Side-chain replacements in an antibody Fv against an Enterobacterales acyltransferase

Target, an acyltransferase from Enterobacterales (possibly one domain): EFLPNTRISNSAVVFARERLDVEDHVFIGHFSVLDATYGLRIGEGCQIGFFTGVFTHSSHAAIRLYGREYVNVPHKQAYFTAPVEIGRYCFIGAHATLLPGTRLGKGSVVSAYSLVQG

Starting Fv, numbered sequentially along each chain: VH: QVQLVQSGAEVKKPGASVKVSCKASGYTFTDHRMNWVRQAPGQGLEWMGWILARFDSTNYAQKVQGRVTMTADTSTSTAYMDLRSLRSDDTAVYYCARASRGPYSNHIGPLDVWGQGTTVTVSS VL: DIVMTQTPLSLSVTPGQPASISCKSSQSLLHDNGKSSLYWYLQKPGQPPQLLIYEASNRASGVPDRFSGSGSGTDFTLKISRVEAEDVGIYYCMQNKYKKATFGQGTKVEIK

Computed backbone of the complex, before any changes:
Amino acid sequence: EFLPNTRISNSAVVFARERLDVEDHVFIGHFSVLDATYGLRIGEGCQIGFFTGVFTHSSHAAIRLYGREYVNVPHKQAYFTAPVEIGRYCFIGAHATLLPGTRLGKGSVVSAYSLVQG
Amino acid sequence: QVQLVQSGAEVKKPGASVKVSCKASGYTFTDHRMNWVRQAPGQGLEWMGWILARFDSTNYAQKVQGRVTMTADTSTSTAYMDLRSLRSDDTAVYYCARASRGPYSNHIGPLDVWGQGTTVTVSS
Amino acid sequence: DIVMTQTPLSLSVTPGQPASISCKSSQSLLHDNGKSSLYWYLQKPGQPPQLLIYEASNRASGVPDRFSGSGSGTDFTLKISRVEAEDVGIYYCMQNKYKKATFGQGTKVEIK
């Protein structure tokens, strides 16, 4: 259960909810993915648009490295994990993607369809 | 060896302010909420609020909202509780207490380590 | 705010006998992971409170197995199977489900 003034859409998908720390007055739009597997913090008053992705792990480089053997390698190189931190009163536009390790300072605006790293 | 060491006793007059300090050691200070809990003489425990220094985040009990400010100095790993417009019923022992869960948790966890307490006496 | 109600407020126990303390919350303390945000503390005379039980039923490190917690949702119980002299003090339940804590009124346990 979230704080009383926070609304996260029923169509949003949350991974590893136990590591998701969301403050009050947050809105998260429809069809967004919140991957908290390696830690996700969302500050007070953030508005996150529809169809956004927030990811704390990525296998994009690992899949290129291992190919068919990806599923058989227990300790993968190039597998990126890092928390994502979104400061208070940020606005994340529709279809934006935040990659592992993203740290947005308070009041940041991420344009629709943006890819954010670091 | 997690430790919380608080500042010494204070005597204040009504209308004054008091600032109690809590120096933390033995853990990553900024990653755990620091709570403040007070206990008036012969009375039960009353939660006042917490600060999570990593994100400059605070949460105050409604009863003290508007009169309390909780701050932290990350360079000294010290949390502060500043209570203003003191009244005689603010006379209490004030404790700092660490919440056990680190950052990126959907809940706070127990108050697993407590300071020794700071007696604040408000008398006219 | 979630109100925490303890009963009894005072308990006088013959050494070696069991003791039981009830804590009721005004709202469910159950998270969607099946655990309750309910904690028990003991404050011995002249000392700060110390954690006994977390998440309703788990003993904290170093806590003797004569202490047990039970319950879920709104109704919780702390039991001491055989009260010893060192168990004297005031017992508090606490919740912090919505990141704001509230304590019960406390239960003073004394030896007869």

All structures and binding effects described here were computed, and none was measured experimentally.

Variant 1. The prefixes H: and L: mark the binder's heavy and light chains, and unprefixed residues are the target's. The replacements were H:Arg54 to Tyr, H:Tyr104 to Val and H:Ser105 to Ala. H:Arg54 had formed a salt bridge with Glu85, and H:Ser105 had grazed Glu18 through Asp21. H:Tyr104, in CDR-H3, had rested against Gly39, Leu40, Arg41, Pro83 and Glu85, hydrogen-bonding to the last. Predicted binding was far weaker than for the parent, the best design so far. No reliable complex emerged, perhaps because valine could not cover the ring's broad footprint, though no replacement was isolated.

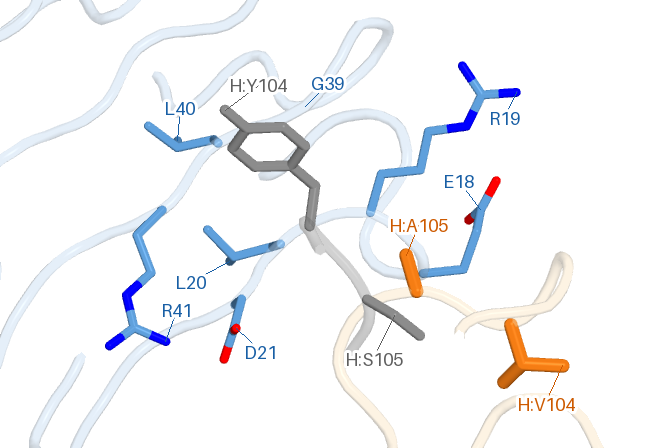
H:Tyr104 to Val and H:Ser105 to Ala, overlaid on the parent's pose near Glu18 to Asp21 and Gly39 to Arg41, with old side chains gray, new ones orange and target residues blue. Here and below, any dashes link polar atoms that lie close in one sampled model; the discussion ignores those that don't recur across predictions.

Variant 2. This combined H:Phe55 to Glu, H:Tyr104 to His and L:Lys97 to Arg. Both old rings had lain against Arg41 and Glu85, and the lysine had paired with Glu1. Predicted binding weakened sharply, and the Fv's placement was uncertain. A carboxylate beside Glu85 or a more polar ring at H:104 could each have been costly.

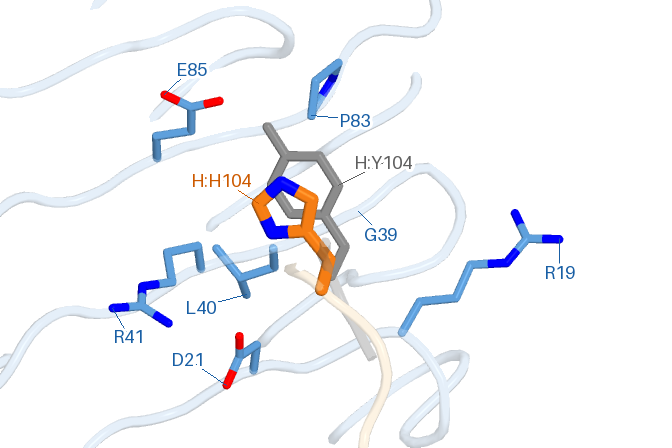
H:Tyr104 to His, overlaid on the parent's pose near Leu40, Arg41, Pro83 and Glu85.

Variant 3. The only replacement was H:Ser105 to Tyr, where CDR-H3 had brushed Glu18 through Asp21. Predicted binding was essentially unchanged, and the parent stayed. The ring settled against Glu18 and Arg19, while L:Asp32 pressed against Arg17. These gains may have been offset as L:Asp32 neared the like-charged Glu1 and L:Lys97 lost its salt bridge.

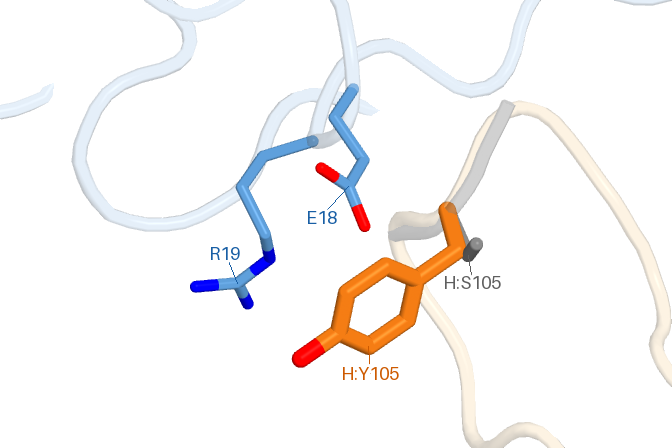
H:Ser105 to Tyr beside Glu18 and Arg19.

Variant 4. H:Tyr104 to Phe removed the hydroxyl from the ring that had hydrogen-bonded to Glu85. Predicted binding was stronger, and this became the parent. Phenylalanine kept the contacts with Gly39, Leu40, Arg41, Pro83 and Glu85 without that bond. The site probably rewarded a flat, nonpolar surface. A partly buried hydroxyl must give up its water, and its hydrogen bond may not have repaid that cost.

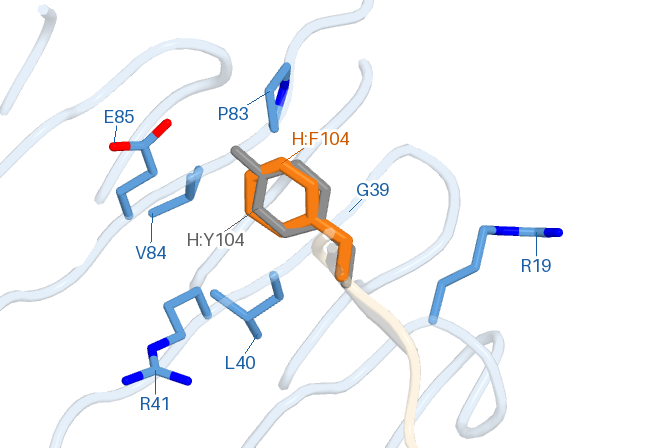
H:Tyr104 to Phe among Gly39, Leu40, Arg41, Pro83 and Glu85.

Variant 5. H:Ser105 to Leu altered a residue in light contact with Glu18, Leu20 and Asp21. The result was much weaker predicted binding, with no dependable pose. Size alone was an unlikely cause, since tyrosine had been tolerated in the previous parent. A branched, nonpolar side chain may have suited this charged stretch poorly, but no contacts were available to explain the loss.

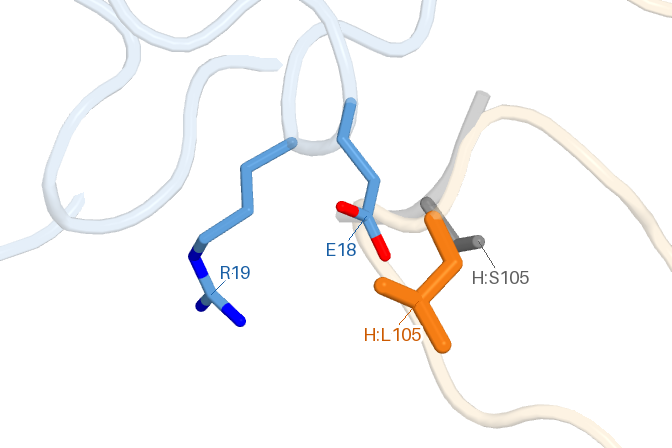
H:Ser105 to Leu near Glu18 and Arg19.

Variant 6. Here H:Phe104 to Asn and H:Ser105 to Arg accompanied L:Lys99 to Asn. Besides the CDR-H3 contacts already described, these affected a CDR-L3 lysine that had touched Leu3, formed salt bridges with Asp21 and Glu23, and hydrogen-bonded to the Val22 backbone. Predicted binding fell steeply, and the complex could not be placed with confidence. Losing either the ring or the positive charge facing those acids might have been enough.

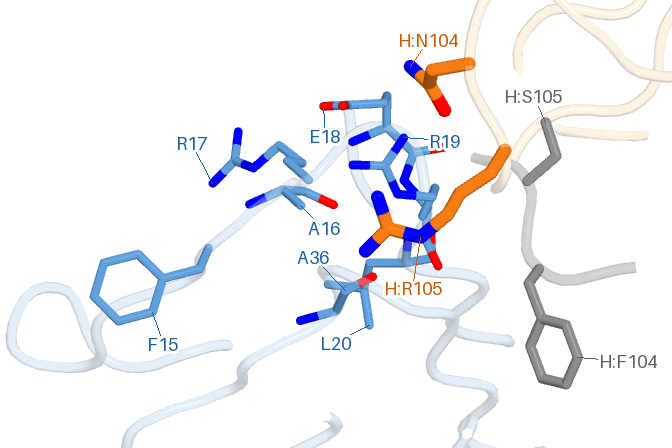
H:Phe104 to Asn and H:Ser105 to Arg, overlaid on the parent's pose near Phe15 to Leu20.

Variant 7. H:Ser57 to Tyr enlarged a CDR-H2 residue that had hydrogen-bonded to Arg41. Predicted binding was weaker. The tyrosine lay against Glu23, Glu44 and Arg88, and the bond to Arg41 was gone. Covering charged groups with a ring apparently did not make up for a small, well-placed polar contact.

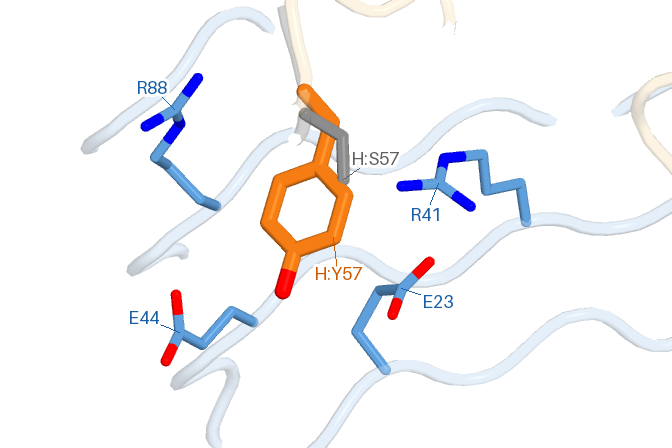
H:Ser57 to Tyr with Glu23, Arg41, Glu44 and Arg88.

Variant 8. The replacements were H:Arg33 to Tyr, H:Asn106 to Lys and L:Asp32 to His. H:Arg33, in CDR-H1, had paired with Asp21 and Glu23. H:Asn106 had met Glu18, backbone bonded to backbone, and L:Asp32 had paired with Arg17 while touching Glu1. Far weaker binding was predicted, without a trustworthy pose. Removing a positive charge from the acidic patch was one plausible cause.

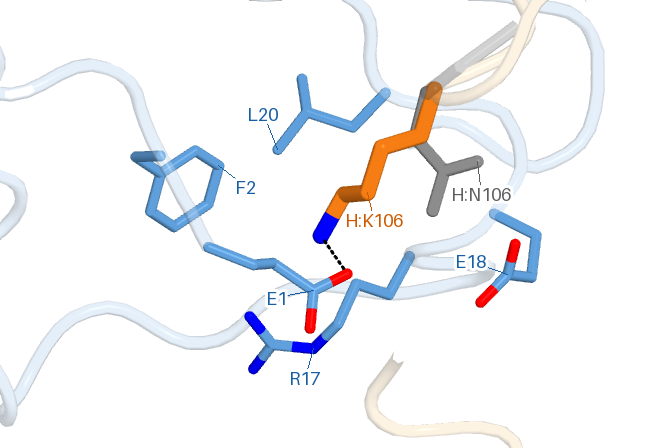
H:Asn106 to Lys near Glu1, Phe2, Arg17 and Glu18.

Variant 9. H:Arg33 to Ile, H:Phe55 to Leu and H:Ser57 to Arg changed residues that had all been near Arg41, the first also pairing with Asp21 and Glu23. Predicted binding was much weaker, and no convincing arrangement was found. The lost salt bridges, the lost ring or a new positive charge near Arg41 could have been responsible.

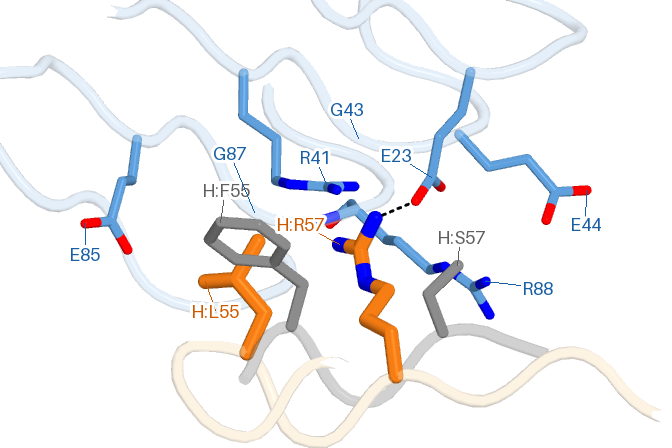
H:Ser57 to Arg and H:Phe55 to Leu near Glu23, Arg41, Glu85 and Arg88.

Variant 10. This joined H:Asn106 to Ser, L:His31 to Arg and L:Lys99 to Arg. The asparagine had held Glu18, the histidine had lacked a steady contact, and the lysine had engaged Leu3 and Asp21 through Glu23. Predicted binding strengthened, so all three were carried forward. H:Ser106 preserved the backbone bond, and L:Arg31 made no lasting contact. L:Arg99 kept its contacts with Leu3, Asp21 and Glu23 but lost the Val22 bond, while L:Asp32 gained a bond to the Glu1 backbone. Arginine's broad charged group may have spanned the acids better, although the credit could not be divided.

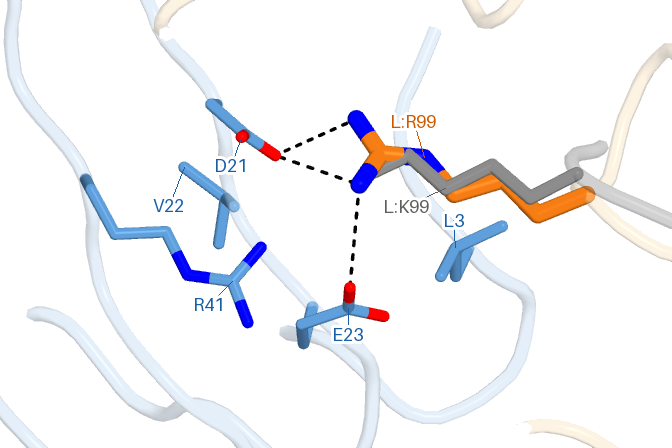
L:Lys99 to Arg with Leu3, Asp21, Val22, Glu23 and Arg41.

Variant 11. H:Phe55 to Tyr came with H:Pro103 to Leu and H:Ile108 to Leu. The phenylalanine had leaned on Arg41 and Glu85, the proline had skimmed Arg19, and the isoleucine had made no regular contact. Predicted binding stayed about level, and the parent was retained. H:Tyr55 hydrogen-bonded to Glu85 and, through its backbone, to Arg88, while the H:Phe104 backbone bonded to Asp21. Against this, H:Asp56 lost a salt bridge with Arg88 and H:Arg54 approached Arg103, so gains and losses may have cancelled.

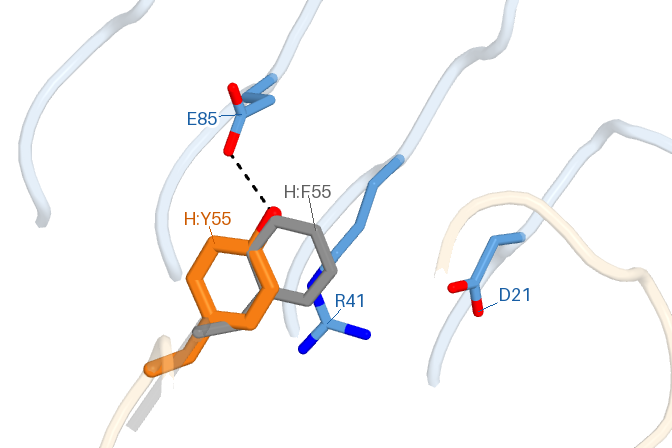
H:Phe55 to Tyr with Asp21, Arg41 and Glu85.

Variant 12. The replacements were H:Ser57 to Tyr, H:Ser106 to Arg and L:Lys97 to Tyr. These residues had, respectively, grazed Glu23 and Arg41, bonded to the Glu18 backbone, and paired with Glu1. Predicted binding dropped greatly. H:Arg106 took over the salt bridge to Glu1 but crowded the like-charged Arg17, and L:Tyr97 merely touched Glu1. H:Tyr57 lay against Glu23 and Arg88, and H:Asp56 lost its bonds to Arg88. Given variant 7, H:Tyr57 probably contributed to the loss.

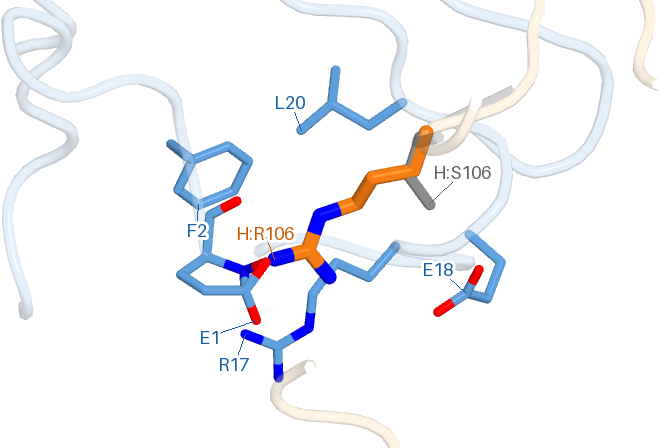
H:Ser106 to Arg among Glu1, Phe2, Arg17 and Glu18.

Variant 13. H:Arg33 to His, H:Ser57 to Asp and L:Arg99 to Gln all lay around Glu23. Both arginines had paired with it, L:Arg99 with Asp21 too, and the serine had been at its edge. Predicted binding was far weaker, and the pose was unresolved. Removing positive charges while adding a negative one probably made this acidic patch repulsive.

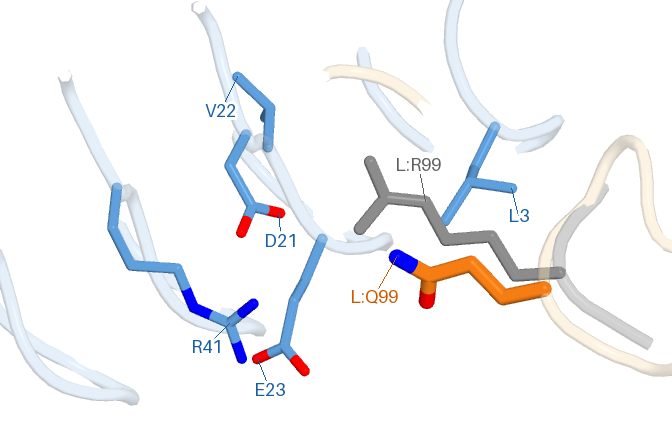
L:Arg99 to Gln near Leu3, Asp21, Glu23 and Arg41.

Variant 14. L:Arg99 to Pro was tested alone, at the residue touching Leu3 and pairing with Asp21 and Glu23. Much weaker binding was predicted. Proline retained only the Leu3 contact. H:Arg33 also lost Glu23, and H:Asp56 lost Arg88. This suggested that the arginine anchored a wider network, although proline's rigid backbone may have added to the damage.

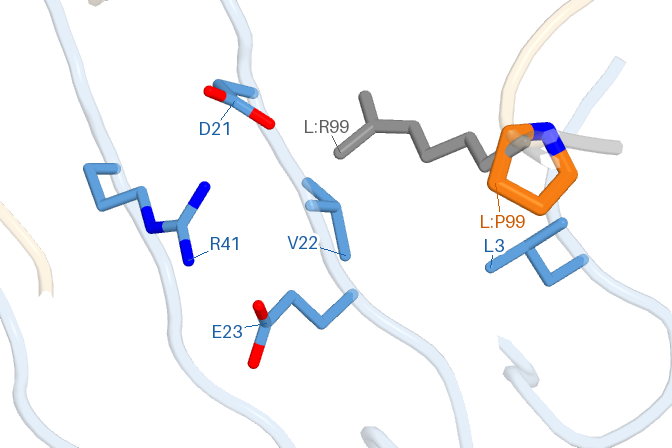
L:Arg99 to Pro near Leu3, Asp21, Glu23 and Arg41.

Variant 15. L:Asp32 to Ser neutralized a CDR-L1 residue that had paired with Arg17 and bonded to the backbone of the like-charged Glu1. Predicted binding scarcely moved, and the parent stayed. The serine's backbone bonded to Glu1, but the Arg17 salt bridge disappeared, as did that between L:Lys97 and Glu1. Relief of repulsion may have balanced the lost attraction.

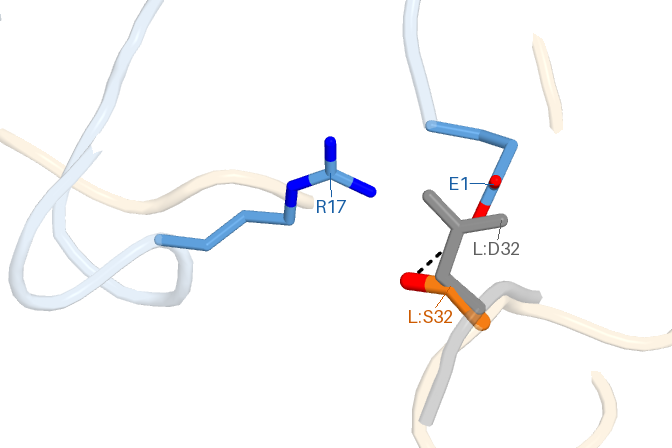
L:Asp32 to Ser with Glu1 and Arg17.

Variant 16. This combined H:Phe55 to Tyr, H:Pro110 to Gly and L:Asp32 to Ser. The ring had touched Arg41 and Glu85, the aspartate Glu1 and Arg17, and the proline nothing consistently. Predicted binding was stronger, making this the parent. H:Tyr55 kept its packing and added bonds to Glu85 and Arg88, L:Ser32 bonded to Glu1, and H:Ser106 gained a further bond to Glu18. Salt bridges from L:Asp32, H:Asp56 and L:Lys97 were lost. The tyrosine and L:Ser32 had each appeared in a neutral variant, so glycine may have helped CDR-H3 settle, but it was never tested alone.

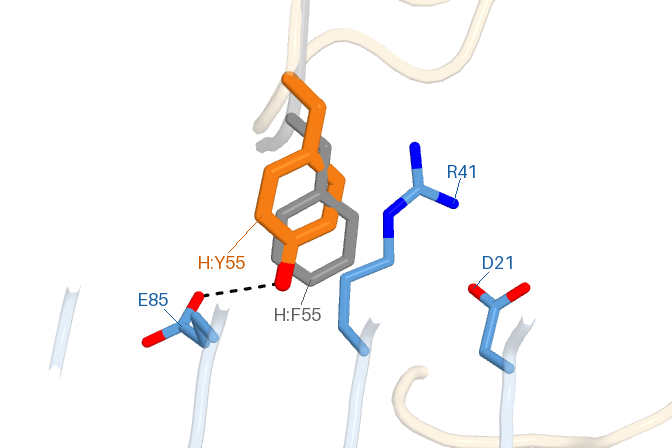
H:Phe55 to Tyr beside Asp21, Arg41 and Glu85.

Variant 17. The replacements were H:Tyr55 to Leu, H:Ser105 to Asn and L:Tyr98 to Met. H:Tyr55 had engaged Arg41, Glu85 and Arg88, the serine had brushed Glu18, Leu20 and Asp21, and L:Tyr98 had covered Leu3. Predicted binding weakened greatly. H:Leu55 reached only Arg41, H:Asn105 remained peripheral, and L:Met98 touched Leu3 and Pro4. H:Asp56 regained its salt bridge, but H:Arg54 moved near Arg41. Loss of the H:55 ring and its hydrogen bonds was a likely contributor.

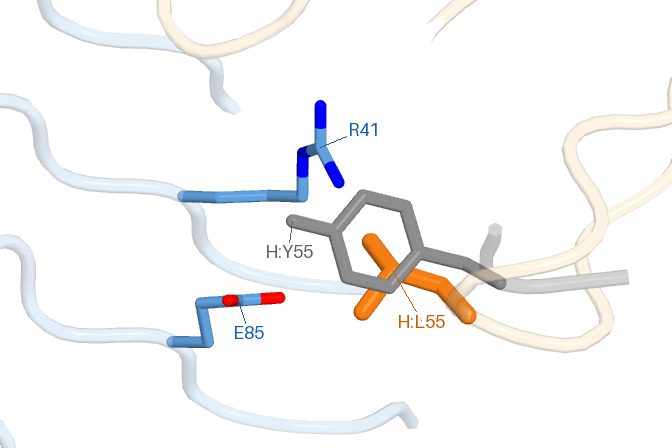
H:Tyr55 to Leu with Arg41 and Glu85.

Variant 16 was the best design, with a confidently modelled interface and far stronger predicted binding than the start. It carried H:Tyr55, H:Phe104, H:Ser106, H:Gly110, L:Arg31, L:Ser32 and L:Arg99.

Final Fv: VH: QVQLVQSGAEVKKPGASVKVSCKASGYTFTDHRMNWVRQAPGQGLEWMGWILARYDSTNYAQKVQGRVTMTADTSTSTAYMDLRSLRSDDTAVYYCARASRGPFSSHIGGLDVWGQGTTVTVSS VL: DIVMTQTPLSLSVTPGQPASISCKSSQSLLRSNGKSSLYWYLQKPGQPPQLLIYEASNRASGVPDRFSGSGSGTDFTLKISRVEAEDVGIYYCMQNKYRKATFGQGTKVEIK

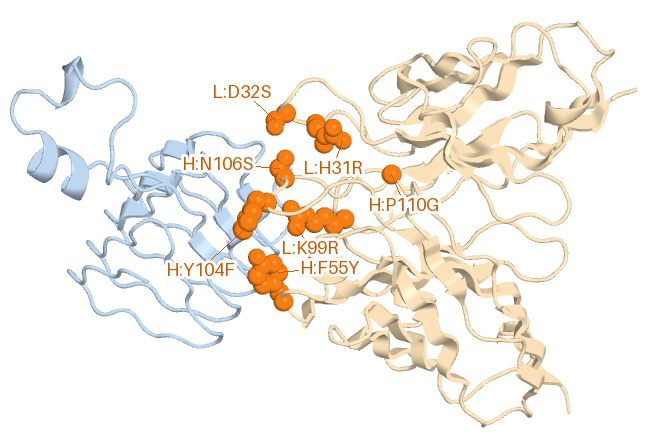
The whole final complex, with the target pale blue, the binder pale orange and side chains differing from the start as orange spheres.

The predictions favored aromatic rings at H:104 and H:55, over the surface around Arg41 and Glu85. Phenylalanine was preferred at H:104, while H:55 accepted phenylalanine or a tyrosine bonded to Glu85. They also favored positive side chains at H:33 and L:99, facing Asp21 and Glu23, despite the nearby Arg41. Every variant that removed one of these rings or charges had much weaker predicted binding, although only L:99 was stripped in isolation. Around this core, the predictions favored serine at H:57 and small polar residues at H:106, beside Glu18. L:32 did not need a charge, and tyrosine at L:98 covered Leu3 throughout the retained designs. The clearest choices to avoid were proline at L:99, leucine at H:105 and tyrosine at H:57, each of which weakened predicted binding on its own.